# Substitutions in an antibody Fv against a Fusarium 3'-5' exonuclease domain-containing protein

The starting design is a 229-residue antibody Fv set against a 3'-5' exonuclease domain-containing protein from Fusarium, mainly through its heavy chain. All structures and binding effects here are model predictions, and experiments might show otherwise.

Target sequence: MISSLTVLKDFIDSIPADATLYLDLEGKSLGRNGTLTIVTILVHPIKVTRLIDVQTLGSAAFTTPGTNGKTIKAILEDPQISKCL

Starting design: VH: EVQLLESGGGLVQPGGSLRLTCATSGFTSNFYLLSWVRQAPGKGLEWVSSYKHLMLSIYYADSVKGRFTISRDNSKSTLSLHMNSLRAEDSALYFCAKAVSVSGLYFTIDSWGQGTLVTVSS VL: DIQMTQSPSTLSASVGDRVTITCRASQSISSYLAWYQQKPGKAPKLLIYTASNLESGVPSRFSGSGSGTEFTLTISSLQPDDFATYYCQHYYRPPYTFGQGTKVEIK

A model of the two together, with the target as the first chain:
Amino acid sequence: MISSLTVLKDFIDSIPADATLYLDLEGKSLGRNGTLTIVTILVHPIKVTRLIDVQTLGSAAFTTPGTNGKTIKAILEDPQISKCL
Amino acid sequence: EVQLLESGGGLVQPGGSLRLTCATSGFTSNFYLLSWVRQAPGKGLEWVSSYKHLMLSIYYADSVKGRFTISRDNSKSTLSLHMNSLRAEDSALYFCAKAVSVSGLYFTIDSWGQGTLVTVSS
Amino acid sequence: DIQMTQSPSTLSASVGDRVTITCRASQSISSYLAWYQQKPGKAPKLLIYTASNLESGVPSRFSGSGSGTEFTLTISSLQPDDFATYYCQHYYRPPYTFGQGTKVEIK
Repeated sequence: MISSLTVLKDFIDSIPADATLYLDLEGKSLGRNGTLTIVTILVHPIKVTRLIDVQTLGSAAFTTPGTNGKTIKAILEDPQISKCL
Repeated sequence: EVQLLESGGGLVQPGGSLRLTCATSGFTSNFYLLSWVRQAPGKGLEWVSSYKHLMLSIYYADSVKGRFTISRDNSKSTLSLHMNSLRAEDSALYFCAKAVSVSGLYFTIDSWGQGTLVTVSS
Repeated sequence: DIQMTQSPSTLSASVGDRVTITCRASQSISSYLAWYQQKPGKAPKLLIYTASNLESGVPSRFSGSGSGTEFTLTISSLQPDDFATYYCQHYYRPPYTFGQGTKVEIK
């Protein structure tokens, strides 16, 4: 579980440029009215799975840059990075 | 129940400025997208701008980039659209809309305000 | 940017008719398309999300289909309440563009 910005930055830096990401969004009563608390990312082909603690980190889970200036927001919104739900 | 109430429309001269405000209430999710969508009289719907909560992503239509600024104040439960350098083609009914996550990172509008009218005329 | 083209722009029909409205995307949007109904002086109302899912409270005579670039909204038996303007919108990636609308009028 990634609940600190230091660990989050290390995870961001570990994602290869040509990765495919498998995403799962989890939360309390999740749906149209639910609260998002966890984003699970499986990084292919390196087969690394990480749980990002959105409940603890809030918006910082998405906006915190890694060493190269990349954020989870930028990775999730980049059309050149393949994503599967 | 989700409620969206727009205000701040009016008559303004070309080159002028307006600030639209949408009072938001009844949100039960922390993962949503708020949008401004406009409709010129007798014309179709045109997407203007969106704000994605949590991710803090902001997007603008090309026709308004550099002139309009969207902002969200969570403590006051308001969405704002600052409009500068207004033109005749910006005249429209401006809707505030809330989109919900229906599939992961994809959002569809399920709630609309009633709109606030902006008229840009000499 | 992804352009959405609706056809027809205007459609005249009688109560009881089967009505089909088409929406074409300039690039694949997978299934991330919504249909809205709007009556004069009113805000739009969501009918269909993710191409084919009926929104709660929408009559079952409404249905949607399609994926990729071609999508349809069908009203199986047109009712008086269905005379309105219909819009598609994609939500695949910004800009989240609408089709230009289809006005369904009484014949």

Numbering is sequential along each chain. Heavy-chain CDR-H1 follows the target's N33 to L36 stretch, while CDR-H2 lies against helical residues including F62, K73 and E77. CDR-H3 reaches target R32, L76 and L85. Heavy-chain D110 and light-chain E55 both form salt bridges with target R32.

## Round 1: heavy-chain S29G and V100A

The pair is predicted to stabilize the complex and becomes the current lead. In CDR-H1, glycine gives up the serine's packing on target N33 and hydrogen bond to G34, but neighboring heavy-chain N30 gains a backbone hydrogen bond to that glycine. In CDR-H3, A100 still packs against target R32, whose backbone now bonds to heavy-chain K98. Smaller side chains may let both loops settle closer.

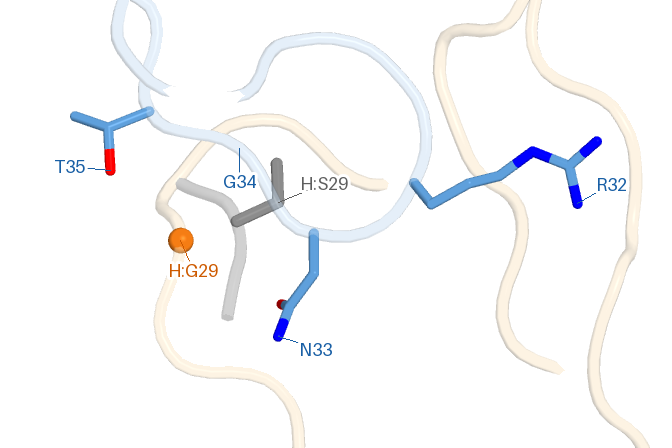
Heavy-chain S29G beside target R32, N33, G34 and T35, with the old side chain gray, the new one orange and target residues blue. In every panel, a dashed line is a polar contact in that particular model; the discussion ignores those that don't recur across predictions.

## Round 2: heavy-chain S57N and D110Q

This variant is a predicted regression from the current lead. In CDR-H2, N57 keeps the hydrogen bond to target E77 and adds packing on K73, but heavy-chain K52 and M55 lose contacts there. In CDR-H3, neutral Q110 exchanges the salt bridge with target R32 for a hydrogen bond to the G31 backbone, plausibly a poor trade.

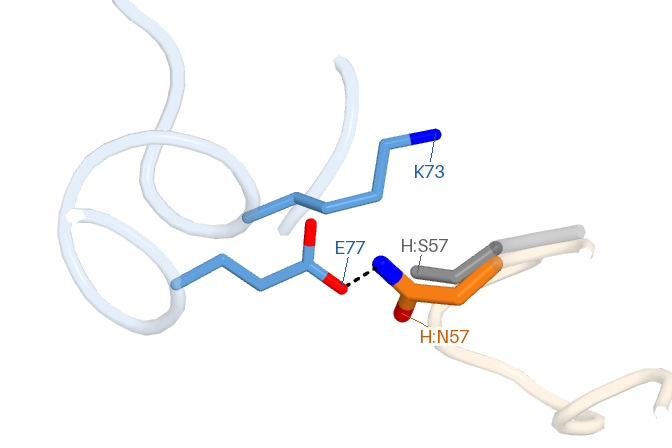
Heavy-chain S57N with target K73 and E77.

## Round 3: heavy-chain G26L and S101N

These substitutions do essentially nothing to predicted binding, and neither is kept. Position 26 in CDR-H1 only grazes target N33, and leucine finds no lasting contact. In CDR-H3, N101 loses a backbone hydrogen bond to target G31 and merely brushes L25, G31 and R32, apparently at little net cost.

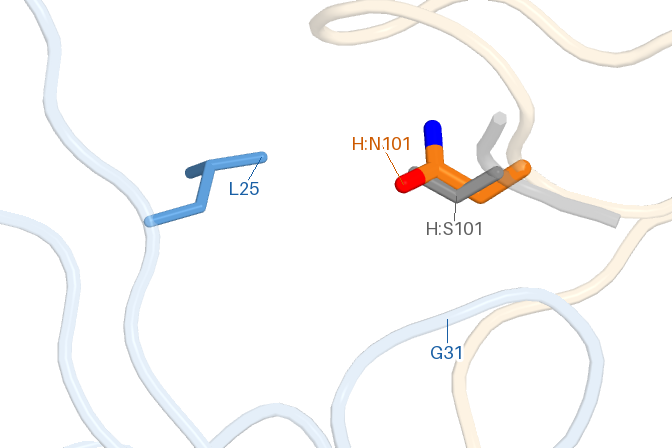
Heavy-chain S101N with target L25 and G31.

## Round 4: heavy-chain F27M and N30F

Together these CDR-H1 changes strongly destabilize the modelled complex. No reliable pose emerges, so the new contacts are unknown. In the current lead, heavy-chain F27 scarcely reaches the target, whereas N30 packs on target T35 and bonds to the backbones of G34 and L36. Phenylalanine lacks a hydrogen-bonding side chain, making position 30 the likelier cause.

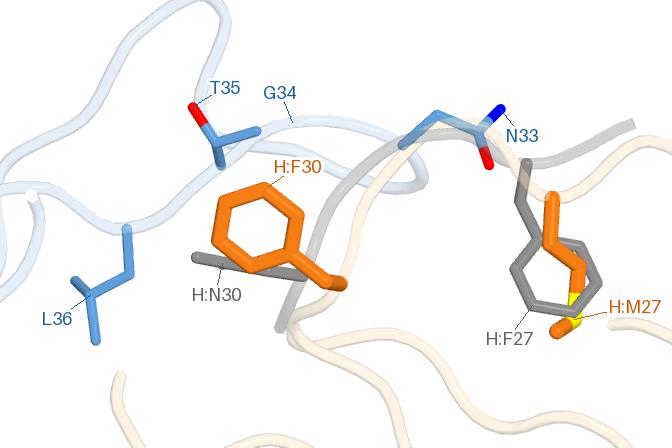
Heavy-chain N30F and F27M with target N33, G34, T35 and L36.

## Round 5: heavy-chain G104R and L105Y

The prediction for this CDR-H3 pair falls behind the current lead. R104 forms a salt bridge with target D24, and Y105 extends the leucine's packing on target L25 and L85 to L23. Heavy-chain F31 loses target L30, but the contacts otherwise look richer and do not explain the decline.

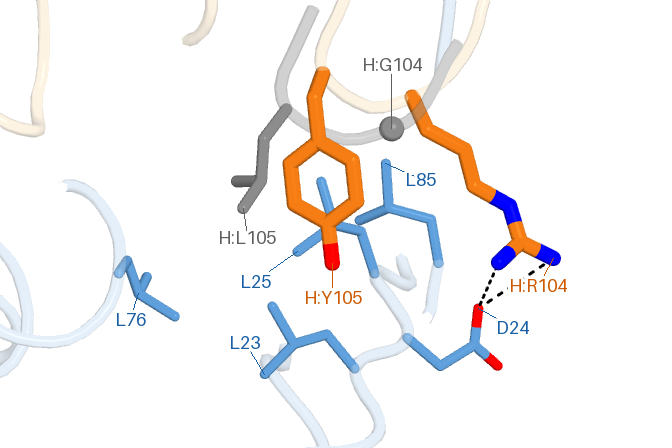
Heavy-chain L105Y and G104R with target L23, D24, L25, L76 and L85.

## Round 6: heavy-chain L54F and K98W

Predicted binding drops sharply. In CDR-H2, F54 retains the leucine's contacts with target L36, V54, G58, S59 and F62. In CDR-H3, W98 packs against target R32 instead of bonding to its backbone, and heavy-chain A100 and V102 lose their contact with that arginine. The bulky indole may disturb this region, though a poor phenylalanine fit is also possible.

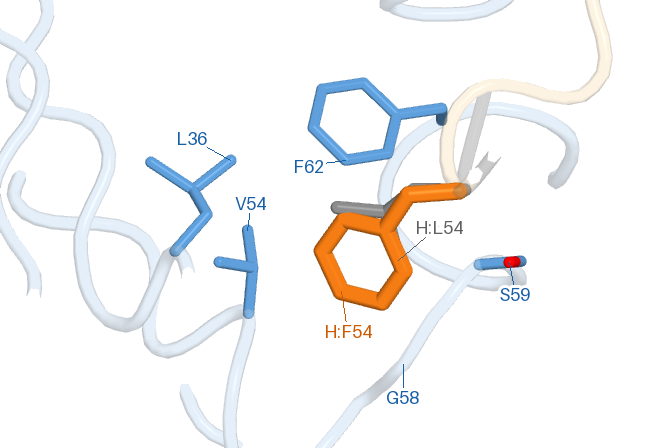
Heavy-chain L54F with target L36, V54, G58, S59 and F62.

## Round 7: heavy-chain S101W and G104K

This CDR-H3 pair is predicted to stabilize the complex, and the current lead takes on both. W101 keeps the backbone hydrogen bond to target G31 and spreads across L25, G27, L30, G34 and L36, while heavy-chain F31 yields its contacts with the first two leucines. K104 packs on target L85 and bonds to its backbone, where glycine hardly made contact. Burying nonpolar surface under the indole probably helps, but the lysine may share the credit.

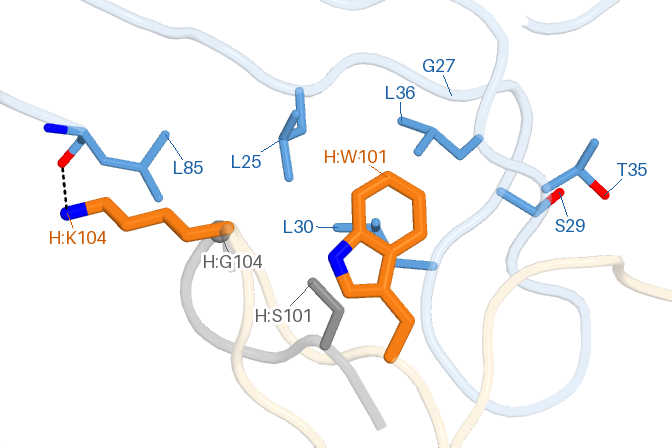
Heavy-chain S101W and G104K with target L25, G27, S29, L30, T35, L36 and L85.

## Round 8: heavy-chain T28S and K52N

The result is a predicted improvement, and both substitutions are carried forward. In CDR-H1, S28 preserves the hydrogen bond to target N33 without the threonine's packing. In CDR-H2, N52 abandons the salt bridge with target E77 and makes no persistent contact. These losses do not account for the gain, but they suggest that this bridge is dispensable.

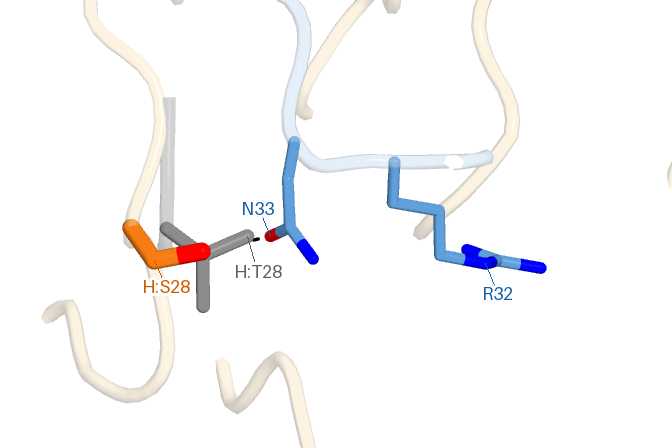
Heavy-chain T28S with target R32 and N33.

## Round 9: heavy-chain F31L and L54G

The change greatly reduces predicted binding and leaves no trustworthy pose. In the current lead, heavy-chain F31 in CDR-H1 packs on target L25 and L36, and heavy-chain L54 covers target L36, V54, G58 and F62. Shrinking both probably removes hydrophobic support from two sides of that shared leucine.

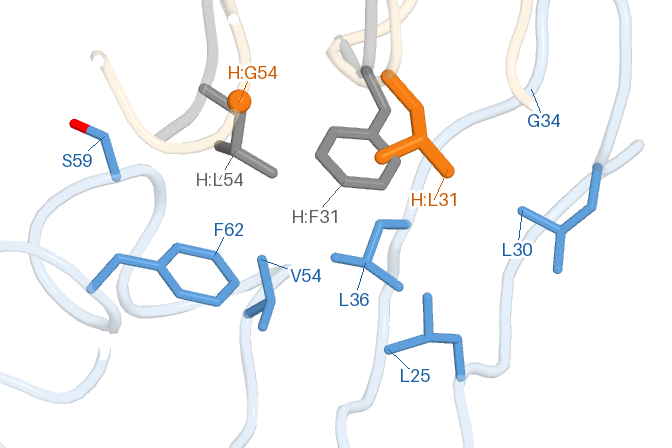
Heavy-chain F31L and L54G with target L25, L30, G34, L36, V54, S59 and F62.

## Round 10: heavy-chain G29A and W101R

The modelled complex is much less stable. Heavy-chain W101, by now resting on target G27, G34, T35 and L36, gives way to an arginine that packs only on L30. A29 presses on target N33, and the hydrogen bonds from heavy-chain S28 and N30 to target N33 and G34 disappear. Lost aromatic coverage and a displaced CDR-H1 could both contribute.

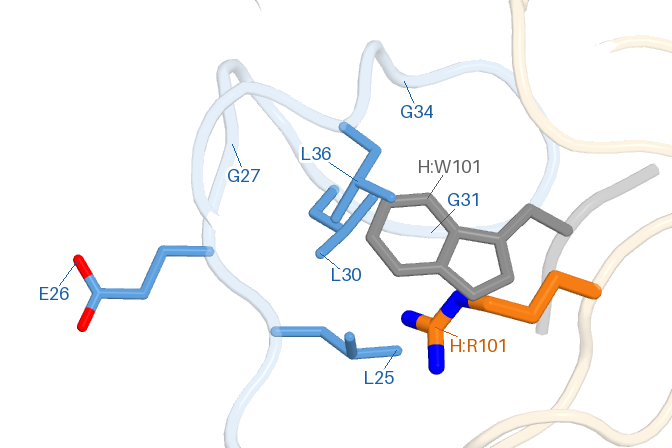
Heavy-chain W101R with target L25, E26, G27, L30, G31, G34 and L36.

## Round 11: heavy-chain S28K and L54I

This is a large predicted regression from the current lead. K28 packs on target N33 but loses the hydrogen bond. I54 keeps its backbone bond to target S59 and its packing on F62, yet no longer covers L36, V54 or G58. Isoleucine branches nearer the backbone than leucine and may fit this patch poorly, despite new backbone bonds elsewhere in CDR-H2.

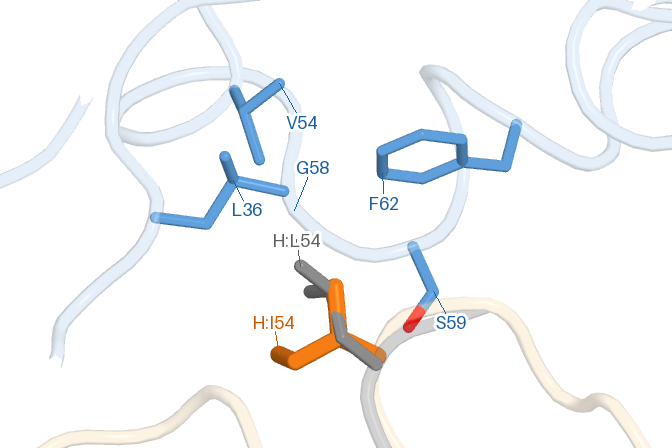
Heavy-chain L54I with target L36, V54, G58, S59 and F62.

## Round 12: heavy-chain L56H and K104N

Binding is predicted to weaken. In CDR-H2, H56 keeps the packing on target S59 and T63 and adds a hydrogen bond to S59. The shorter N104 still touches target L85 but loses the bond to its backbone. Heavy-chain L54, M55 and L105 each shed a packing contact, which may outweigh the new bond.

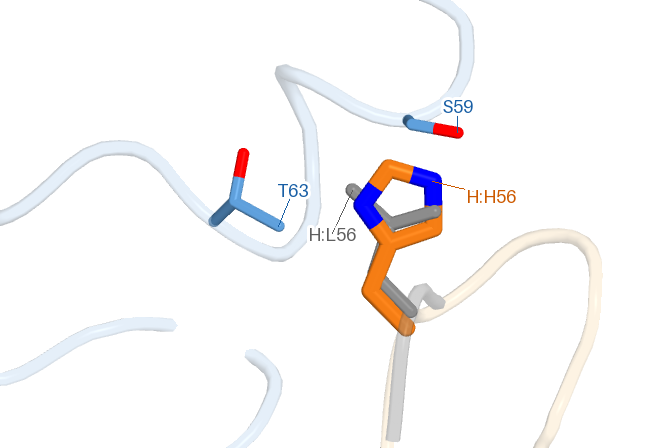
Heavy-chain L56H with target S59 and T63.

## Round 13: heavy-chain F31A and D110S

The pair severely destabilizes the predicted complex. A31 loses the ring's packing on target L25 and L36, along with a backbone hydrogen bond to G34. S110 bonds to target R32 through its own backbone but cannot form the salt bridge. Either the vacated hydrophobic space or the missing charge could be responsible.

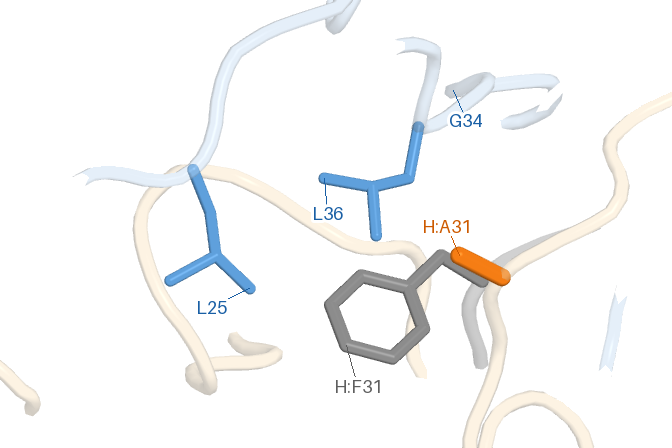
Heavy-chain F31A with target L25, G34 and L36.

## Round 14: heavy-chain N30G and D110F

The variant is predicted to fall far short of the current lead. G30 only skims target G34 and T35, losing both of the asparagine's hydrogen bonds. F110 packs on target R32 without a salt bridge, and heavy-chain K98 releases that arginine's backbone. Nonpolar contact appears unable to replace these polar links.

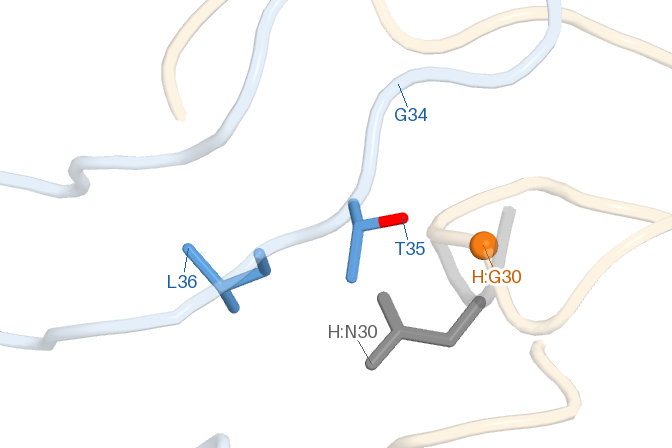
Heavy-chain N30G with target G34, T35 and L36.

## Round 15: heavy-chain S28Y and S57D

Predicted binding is greatly reduced. Y28 packs on target N33 and now bonds to it through the heavy-chain backbone. D57 gains a salt bridge with target K73, but puts a negative charge beside E77, where serine formed a hydrogen bond. Heavy-chain M55 loses contact with both of those target residues, consistent with repulsion shifting CDR-H2.

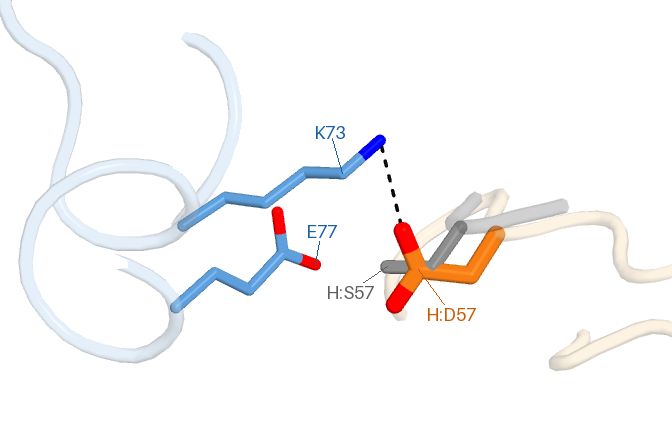
Heavy-chain S57D with target K73 and E77.

## Round 16: heavy-chain S57G and W101Y

The substitutions destabilize the modelled complex and are not retained. G57 has no side chain to bond with target E77. Y101 packs on target L25, L30 and G31, leaving the G27, G34, T35 and L36 surface that tryptophan covers. Heavy-chain S28 also loses its bond to target N33. The smaller ring may be an incomplete substitute, though the glycine could matter as much.

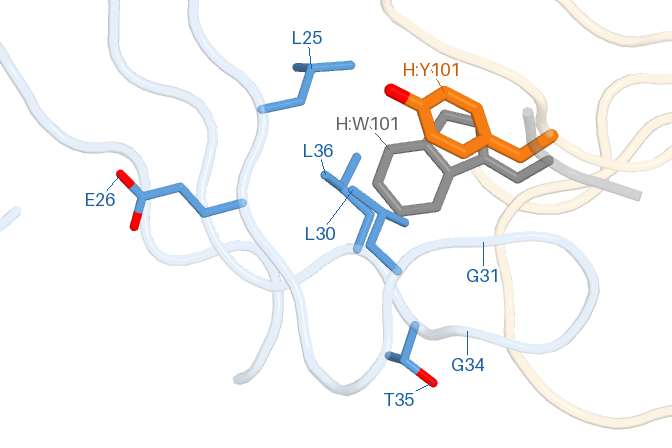
Heavy-chain S57G's partner substitution, W101Y, with target L25, E26, L30, G31, G34, T35 and L36.

## The final design and what the target favors

The best design comes from round 8 and carries heavy-chain T28S, S29G, K52N, V100A, S101W and G104K. It is predicted to bind far better than the start, with a confidently modelled interface.

Final design: VH: EVQLLESGGGLVQPGGSLRLTCATSGFSGNFYLLSWVRQAPGKGLEWVSSYNHLMLSIYYADSVKGRFTISRDNSKSTLSLHMNSLRAEDSALYFCAKAAWVSKLYFTIDSWGQGTLVTVSS VL: DIQMTQSPSTLSASVGDRVTITCRASQSISSYLAWYQQKPGKAPKLLIYTASNLESGVPSRFSGSGSGTEFTLTISSLQPDDFATYYCQHYYRPPYTFGQGTKVEIK

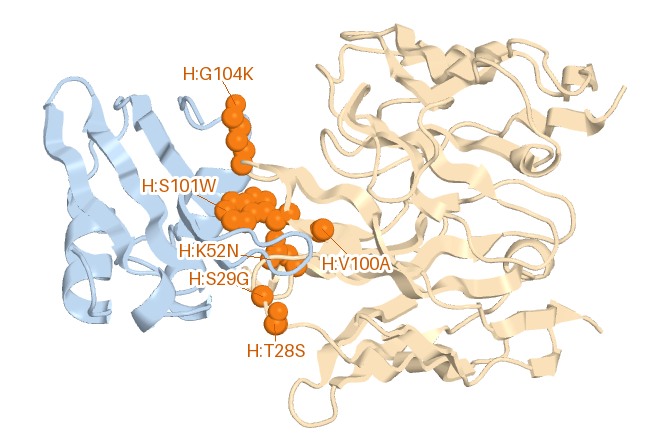
The whole final complex, with the target pale blue, the binder pale orange and side chains that differ from the start as orange spheres.

Because every round pairs two substitutions, preferences at single positions remain inferences. The predictions favor hydrophobic coverage around target L36, supplied by phenylalanine at heavy-chain 31, leucine at 54 and tryptophan at 101. Heavy-chain M55, L56 and L105 extend the packing over the target's helices and L85.

Along target N33 to L36, they favor serine, glycine and asparagine at heavy-chain 28, 29 and 30, compact residues that allow close hydrogen bonding. Target R32 is best met by acidic heavy-chain D110 and light-chain E55, with heavy-chain K98 bonding to its backbone. Target E77 suits neutral hydroxyl groups at heavy-chain 57 and 59, and target L85 suits lysine at heavy-chain 104.

The predictions argue against bulk at heavy-chain 28, smaller side chains at 31, reshaping the leucine at 54, an acid beside target E77 and removing the charge at heavy-chain 110. An added salt bridge alone is no guarantee of better predicted binding.